Q: The target is a Nudix hydrolase domain-containing protein from Paraburkholderia: MKERATVICRRDDTVLFVRHRIRWPLPGGAVRANESPRQCAHRELEEETSLVAVSSAYLWQFVGFNKRHHVFIVEIADSADPQPRNEIRSCRGFVPRDIETLLVSVPTRSILELASGRRGHAWHWTTQRPRKAGSHDEHLPWQ

The starting binder is a nanobody: QVQLQESGGGLVQAGGSLRLSCAASGNISSGDGMGWYRQAPGKEREFVAAILSRGYTFYADSVKGRFTISRDNAKNTVYLQMNSLKPEDTAVYYCASGGPDYWGQGTQVTVSS

Folding the sequences together gives this model.
């Protein structure tokens, strides 16, 4: 069974997605033979978006379509901005309302439904951030 | 190698409160978040709450507003304050660090109606 790691990267009320062609999956990829799922999550985030995880926490796993999916929530630097890399053409943050209609892969949709707890409009995770006050323009990292 | 020790579980009536503690020892990576998970009989282990190294917190919807995760870095300890407990919160609660590879022994929480 193949192992995959997937990243939930939040800033404010948005979640980061990547796009190769038409679909917007969450960042992630296949776990290599000599790496842990956590290492894979951090590596794939950097390879696809140029973002470096500062820390991460494991959320859950599930099995689908002959694959085991490991899901991590990650923390990045407050000033970091994503830059698409490799096959990725775009990186973009989406608010929960837009996520509900976003064209994603089946595994990404499953992850989002598990994370959201079936809110009709939005998913919510409470975040307290140790960041300095600033203008709105300084704190919109993936506009 | 990280060692994790949970404590604070017990029997409590519905509506009551408990505070769980997870003391961590050993070589803890500065990038590791710490979290609480629970497993009821016959169910899979599920996420409860997590706290990252910079203080960000995350909660499962089922516990949001009732549970609070916190961290005392001087004691290398993570806490879970559980308020307004319900019978469906009955489970073994596990502390974890660094993903799925490092688990504590678990502490039983039983909520009677």
């Amino acid at each position: 069974m193949k192992e995959r790691a997937t990243v939930i990267c939040r800033r404010d009320d948005t979640v980061l997605f990547v796009r190769h062609r038409i679909r917007w999956p969450l960042p992630g990829g296949a776990v290599r033979a000599n790496e842990s799922p956590r290492q894979c999550a951090h590596r794939e985030l950097e390879e696809e978006t140029s973002l470096v995880a500062v820390s991460s926490a494991y959320l859950w796993q599930f099995v689908g379509f002959n694959k085991r999916h490991h899901v991590f929530i990650v923390e990045i630097a407050d000033s970091a901005d994503p830059q698409p890399r490799n096959e990725i053409r775009s990186c973009r943050g989406f608010v929960p309302r837009d996520i509900e209609t976003l064209l994603v892969s089946v595994p990404t949709r499953s992850i989002l439904e598990l994370a959201s707890g079936r809110r009709g409009h939005a998913w919510h995770w409470t975040t307290q951030r140790p960041r300095k006050a600033g203008s709105h323009d300084e704190h919109l990292p993936w506009q | 190698q990280v060692q994790l020790q949970e404590s604070g579980g017990g029997l409590v009536q519905a509506g009551g409160s408990l505070r769980l503690s997870c003391a961590a020892s050993g070589n803890i990576s500065s990038g590791d978040g710490m979290g609480w998970y629970r497993q009821a009989p016959g169910k899979e282990r599920e996420f409860v709450a997590a706290i990252l190294s910079r203080g960000y917190t995350f909660y499962a919807d089922s516990v949001k507003g009732r549970f609070t995760i916190s961290r005392d870095n001087a004691k290398n300890t993570v806490y879970l304050q559980m308020n307004s407990l319900k019978p469906e919160d009955t489970a073994v609660y596990y502390c974890a660090s660094g993903g799925p590879d490092y688990w504590g022994q678990g502490t039983q929480v039983t909520v009677s109606s």

Where do they meet?

A: Mainly along the target's strands at Val54 to Leu59 and Phe72 to Glu75. The binder's CDR1 bonds to target Ser56 and Arg38, CDR2 lies across Ile73 and Glu75, and CDR3 meets Tyr58. Numbering is sequential along each chain, not by an antibody scheme. Structures and binding changes alike are computed predictions, not measurements.

Q: What does T57S do in CDR2?

A: The modelled interface holds steady, and the starting sequence remains the working design. Either side chain only grazes target Thr126, Thr127 and Gln128, so threonine's methyl group seems to matter little.

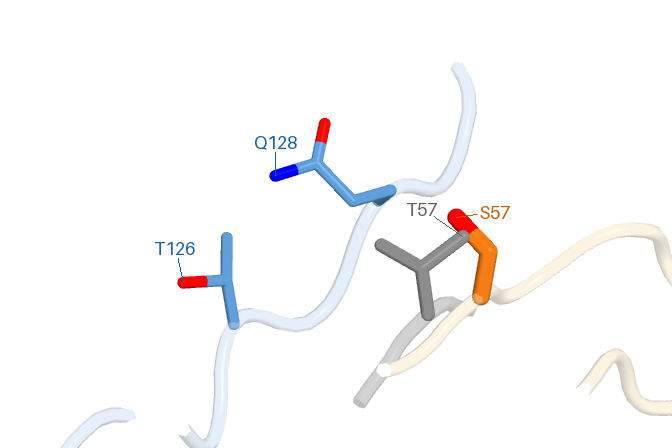
T57S, with the old side chain gray, the new one orange, and target Thr126 and Gln128 blue. Here and below, any dashes link polar atoms that lie close in one sampled model; a bond that most other predictions lack is treated as absent in the text.

Q: And P100L, in CDR3?

A: The modelled interface improves, and Leu100 joins the working design. Like proline, it rests against target Tyr58, but the binder shifts and its Gly98 gains a backbone hydrogen bond with that tyrosine. Binder Arg54 adds a backbone bond to target Glu75, and binder Phe58 reaches target Leu59. Removing proline's rigid ring may let the loop settle against the strand.

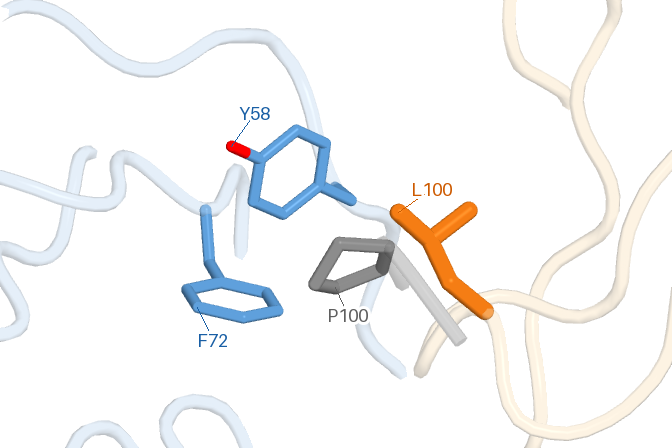
P100L beside target Tyr58 and Phe72.

Q: What about L100F at the same position?

A: It is predicted to be very harmful, so leucine stays. The ring touches target His70 and Phe72 as well as Tyr58, but the binder moves, losing Gly33's backbone bond to target Ser55 and Phe58's contact with target Leu59. Despite new contacts elsewhere, the bulk may spoil the overall fit.

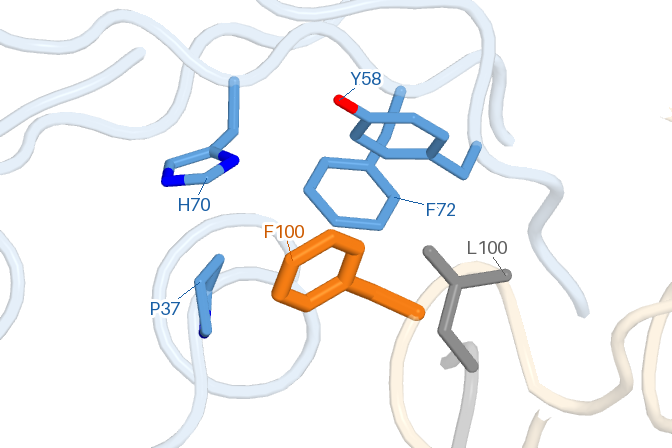
L100F among target Pro37, Tyr58, His70 and Phe72.

Q: How does R54Y fare in CDR2?

A: The prediction hardly changes, and the mutation is set aside. Arginine forms salt bridges with target Glu75 and Asp78 but sits near the like-charged Arg129. Tyrosine gives up both attraction and repulsion and leans on target Val54, perhaps an even trade.

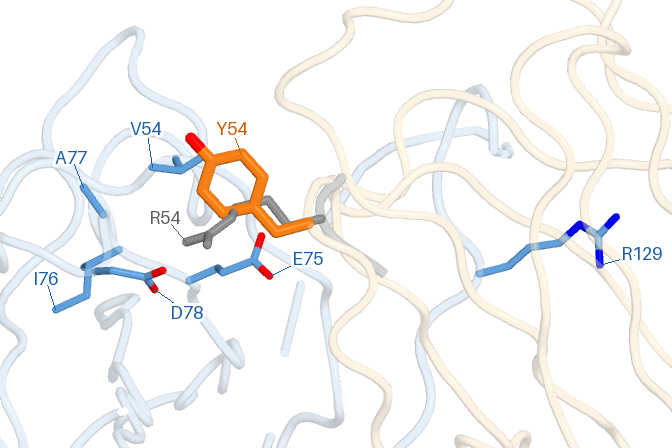
R54Y near target Val54, Glu75, Asp78 and Arg129.

Q: And R54L?

A: This step is predicted to be helpful and is carried forward. Leucine lies against target Val54 and Glu75 and keeps the backbone bond to Glu75, while binder Tyr56 gains its own as the pose adjusts. Tyrosine also reaches that valine, so leucine's advantage may lie in how its smaller nonpolar shape seats the loop.

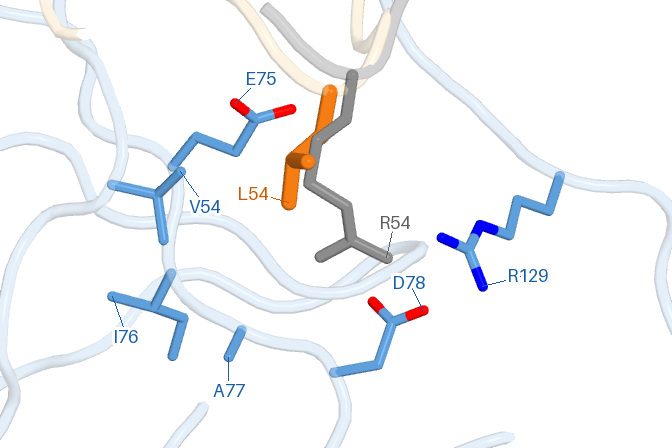
R54L near target Val54, Glu75, Asp78 and Arg129.

Q: What happens if L100P now restores the proline?

A: The modelled interface deteriorates sharply, and Leu100 is retained. Proline touches target Tyr58 and His70, but the binder shifts. Its Gly33 and Ser53 lose backbone bonds to target Ser55 and Glu75 respectively, and its Leu52 leaves target Val74. This CDR3 position appears to influence how the other loops sit.

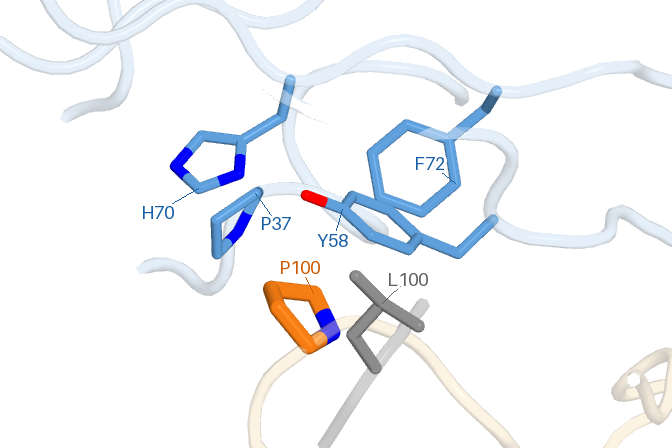
L100P near target Tyr58 and His70, with the old binder laid onto the new pose.

Q: What does G55R do in CDR2?

A: It is predicted to be harmful, so glycine stays. Both residues only skim target Glu75. Binder Ser53 gains a bond to target Ser55, while binder Leu52 loses target Val74. The loop may need glycine's backbone freedom, though the contacts do not establish that.

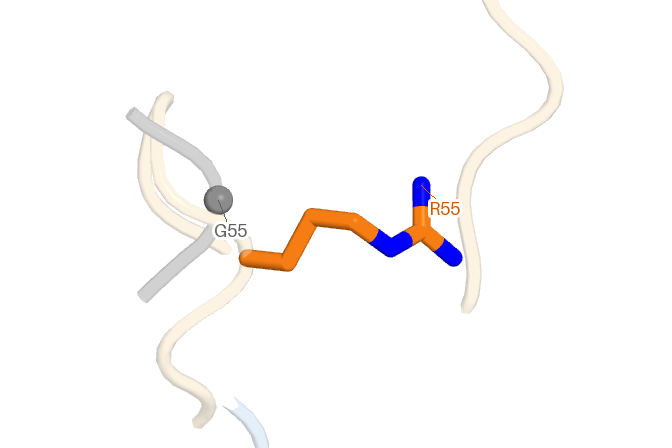
G55R, with no target residue close enough to be drawn.

Q: And L52D, in the same loop?

A: The modelled interface deteriorates severely, and the mutation is dropped. Leucine nestles among target Ser56, Ala57, Ile73, Val74 and Glu75, whereas with aspartate the binder cannot be placed reliably. Burying a negative charge on this largely nonpolar patch, beside a glutamate, is probably costly.

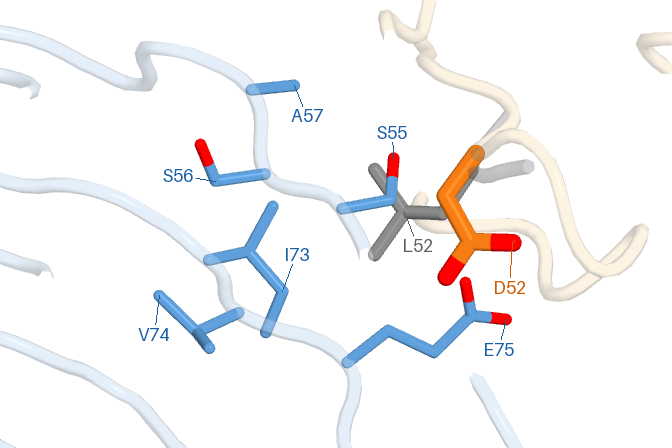
L52D laid onto the earlier design's pose, near target Ala57, Ile73, Val74 and Glu75.

Q: What about S53T next door?

A: It is predicted to be harmless but no help, so serine remains. Both residues bond through their backbone to target Ser55 and Glu75, which an added methyl group apparently leaves undisturbed.

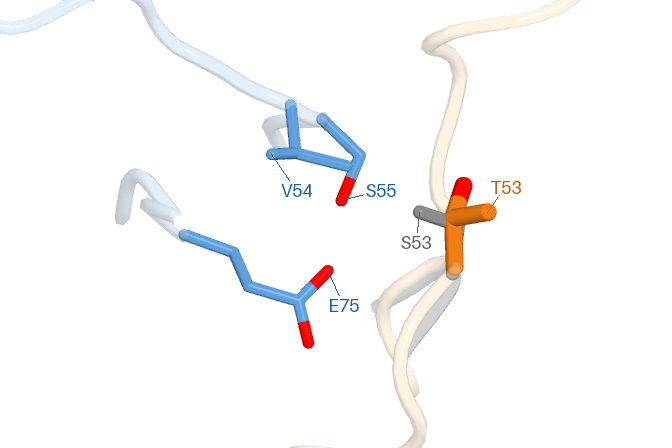
S53T beside target Val54, Ser55 and Glu75.

Q: How does Y59R fare, further along CDR2?

A: The modelled interface is essentially unchanged, and the working design keeps tyrosine. That residue has no consistent target contact, and arginine merely brushes target Thr126, suggesting a peripheral position.

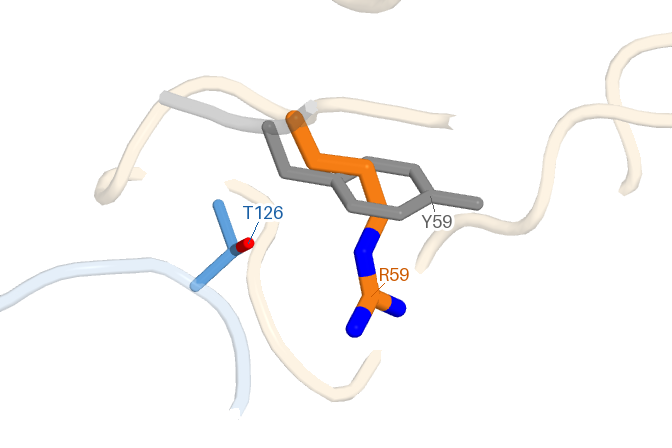
Y59R near target Thr126.

Q: And Y56A, also in CDR2?

A: The modelled interface improves, so Ala56 is adopted. Alanine preserves both the backbone bond and the packing with target Glu75, and binder Ser53 gains a hydrogen bond to target Ser55. That bond also appears in unfavorable variants, so it cannot be the whole explanation. A small side chain may simply fit more easily.

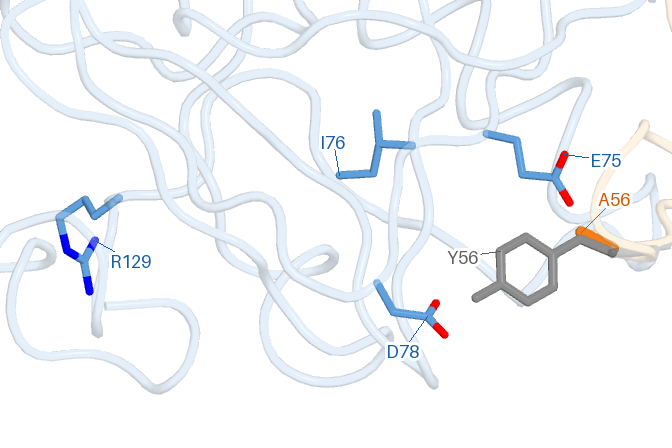
Y56A near target Glu75, Ile76, Asp78 and Arg129.

Q: What does F58V do nearby?

A: This step is predicted to be neutral and is not kept. Phenylalanine covers target Arg10, Leu59 and Ile73, while valine reaches only Ile73. The ring's wider reach seems dispensable.

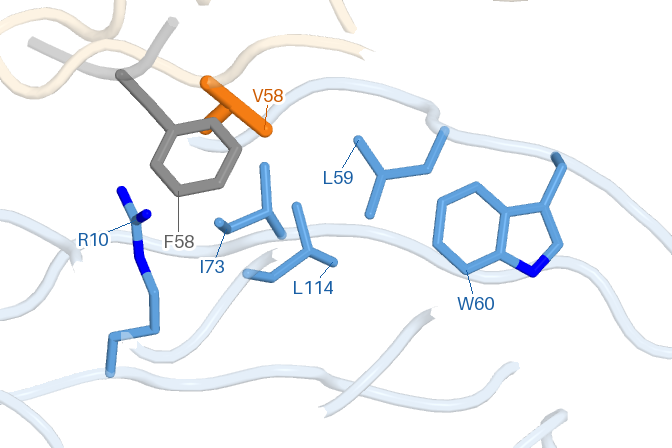
F58V among target Arg10, Leu59 and Ile73.

Q: What about L52R?

A: The predicted harm is large, and leucine stays. Its contacts across both target strands give way to no dependable binding arrangement. Arginine could in principle pair with target Glu75, but this patch appears to reject either charge.

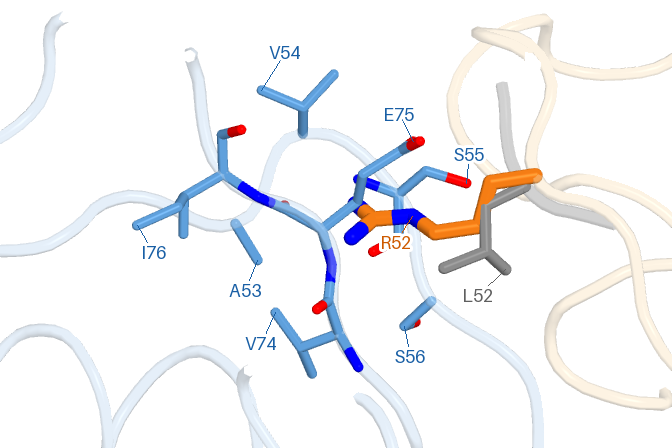
L52R laid onto the earlier design's pose, near target Ser56, Val74 and Glu75.

Q: And S53F?

A: The modelled interface deteriorates, so serine is retained. Phenylalanine keeps the backbone bonds and meets target Val54, but lacks the hydroxyl that bonds to target Ser55. The binder also shifts, breaking its Gly31 backbone bond with target Ser56. Since threonine is tolerated, a small polar residue seems to suit this spot.

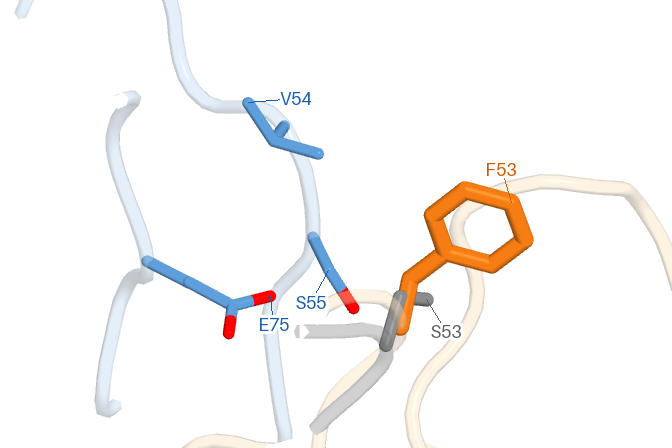
S53F beside target Val54, Ser55 and Glu75.

Q: How does L54T fare?

A: It is predicted to be very harmful and is discarded. Threonine still touches and bonds to target Glu75 but loses leucine's contact with target Val54. Binder Ser53 and Gly55 lose their backbone bonds to that glutamate, and binder Leu52 leaves target Ile73. The short, branched, polar residue may unsettle CDR2 more than new framework contacts can offset.

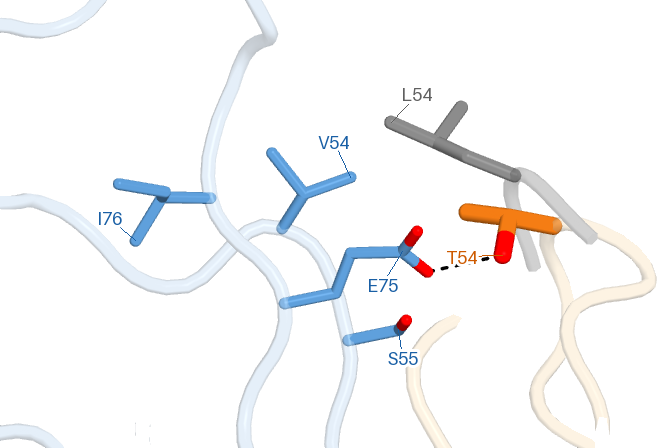
L54T near target Val54, Ser55, Glu75 and Ile76.

Q: What does L100I do in CDR3?

A: The modelled interface deteriorates, and the working design keeps leucine. Both isomers contact target Tyr58, but the pose moves. Despite gains elsewhere, binder Leu52, Ala56 and Phe58 lose packing with target Ile73, Glu75 and Leu59 respectively. Branching closer to the backbone may tilt the binder.

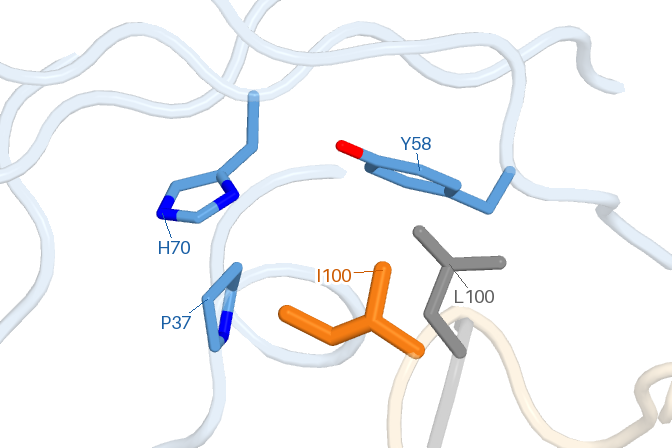
L100I near target Pro37, Tyr58 and His70, with the old binder laid onto the new pose.

Q: And L52F in CDR2?

A: This mutation is predicted to be strongly harmful, so Leu52 remains. The ring adds target Ser55 and Trp125 but loses Val74. In the shifted pose, binder Ser53 loses a bond to target Ser55, and target Glu75 loses its bond with binder Gly55 and its packing with Ala56. Size apparently matters here as well as nonpolar character.

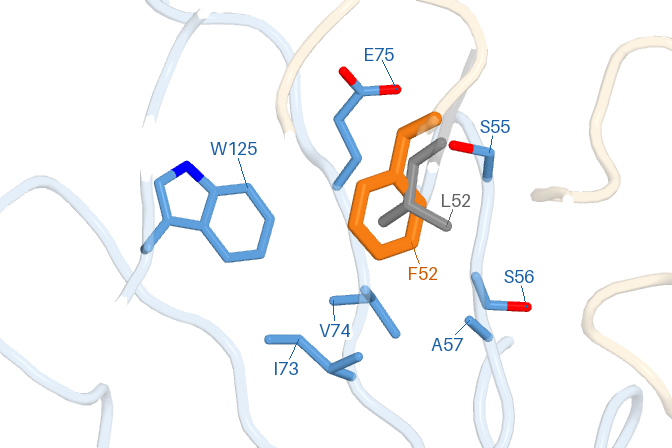
L52F among target Ser55, Ile73, Val74, Glu75 and Trp125.

Q: Which design comes out best overall?

A: The one carrying R54L, Y56A and P100L, whose interface is confidently modelled and predicted to be far better than the starting one: QVQLQESGGGLVQAGGSLRLSCAASGNISSGDGMGWYRQAPGKEREFVAAILSLGATFYADSVKGRFTISRDNAKNTVYLQMNSLKPEDTAVYYCASGGLDYWGQGTQVTVSS

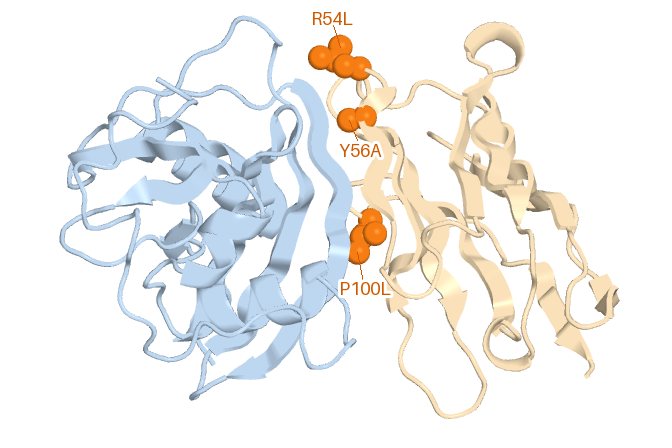
The final complex, with the target pale blue, the binder pale orange, and R54L, Y56A and P100L as orange spheres.

Q: What does this target want from a binder?

A: The predictions favor backbone hydrogen bonds to target Ser55, Ser56, Tyr58 and Glu75, supported by well-fitted nonpolar side chains. Leucine does best among the residues tried at binder position 52, across both strands, at 54, against target Val54, and at 100, against target Tyr58. Around these, the binder is best served by small residues: serine or threonine at 53, glycine at 55 and alanine at 56. Positions 57 to 59 tolerate the mutations tried.

The predictions argue against charge at binder position 52, phenylalanine at 52, 53 or 100, threonine at 54, arginine at 55, and proline or isoleucine at 100. Extra contacts seem worth little when they come at the expense of the loops' fit along the strands.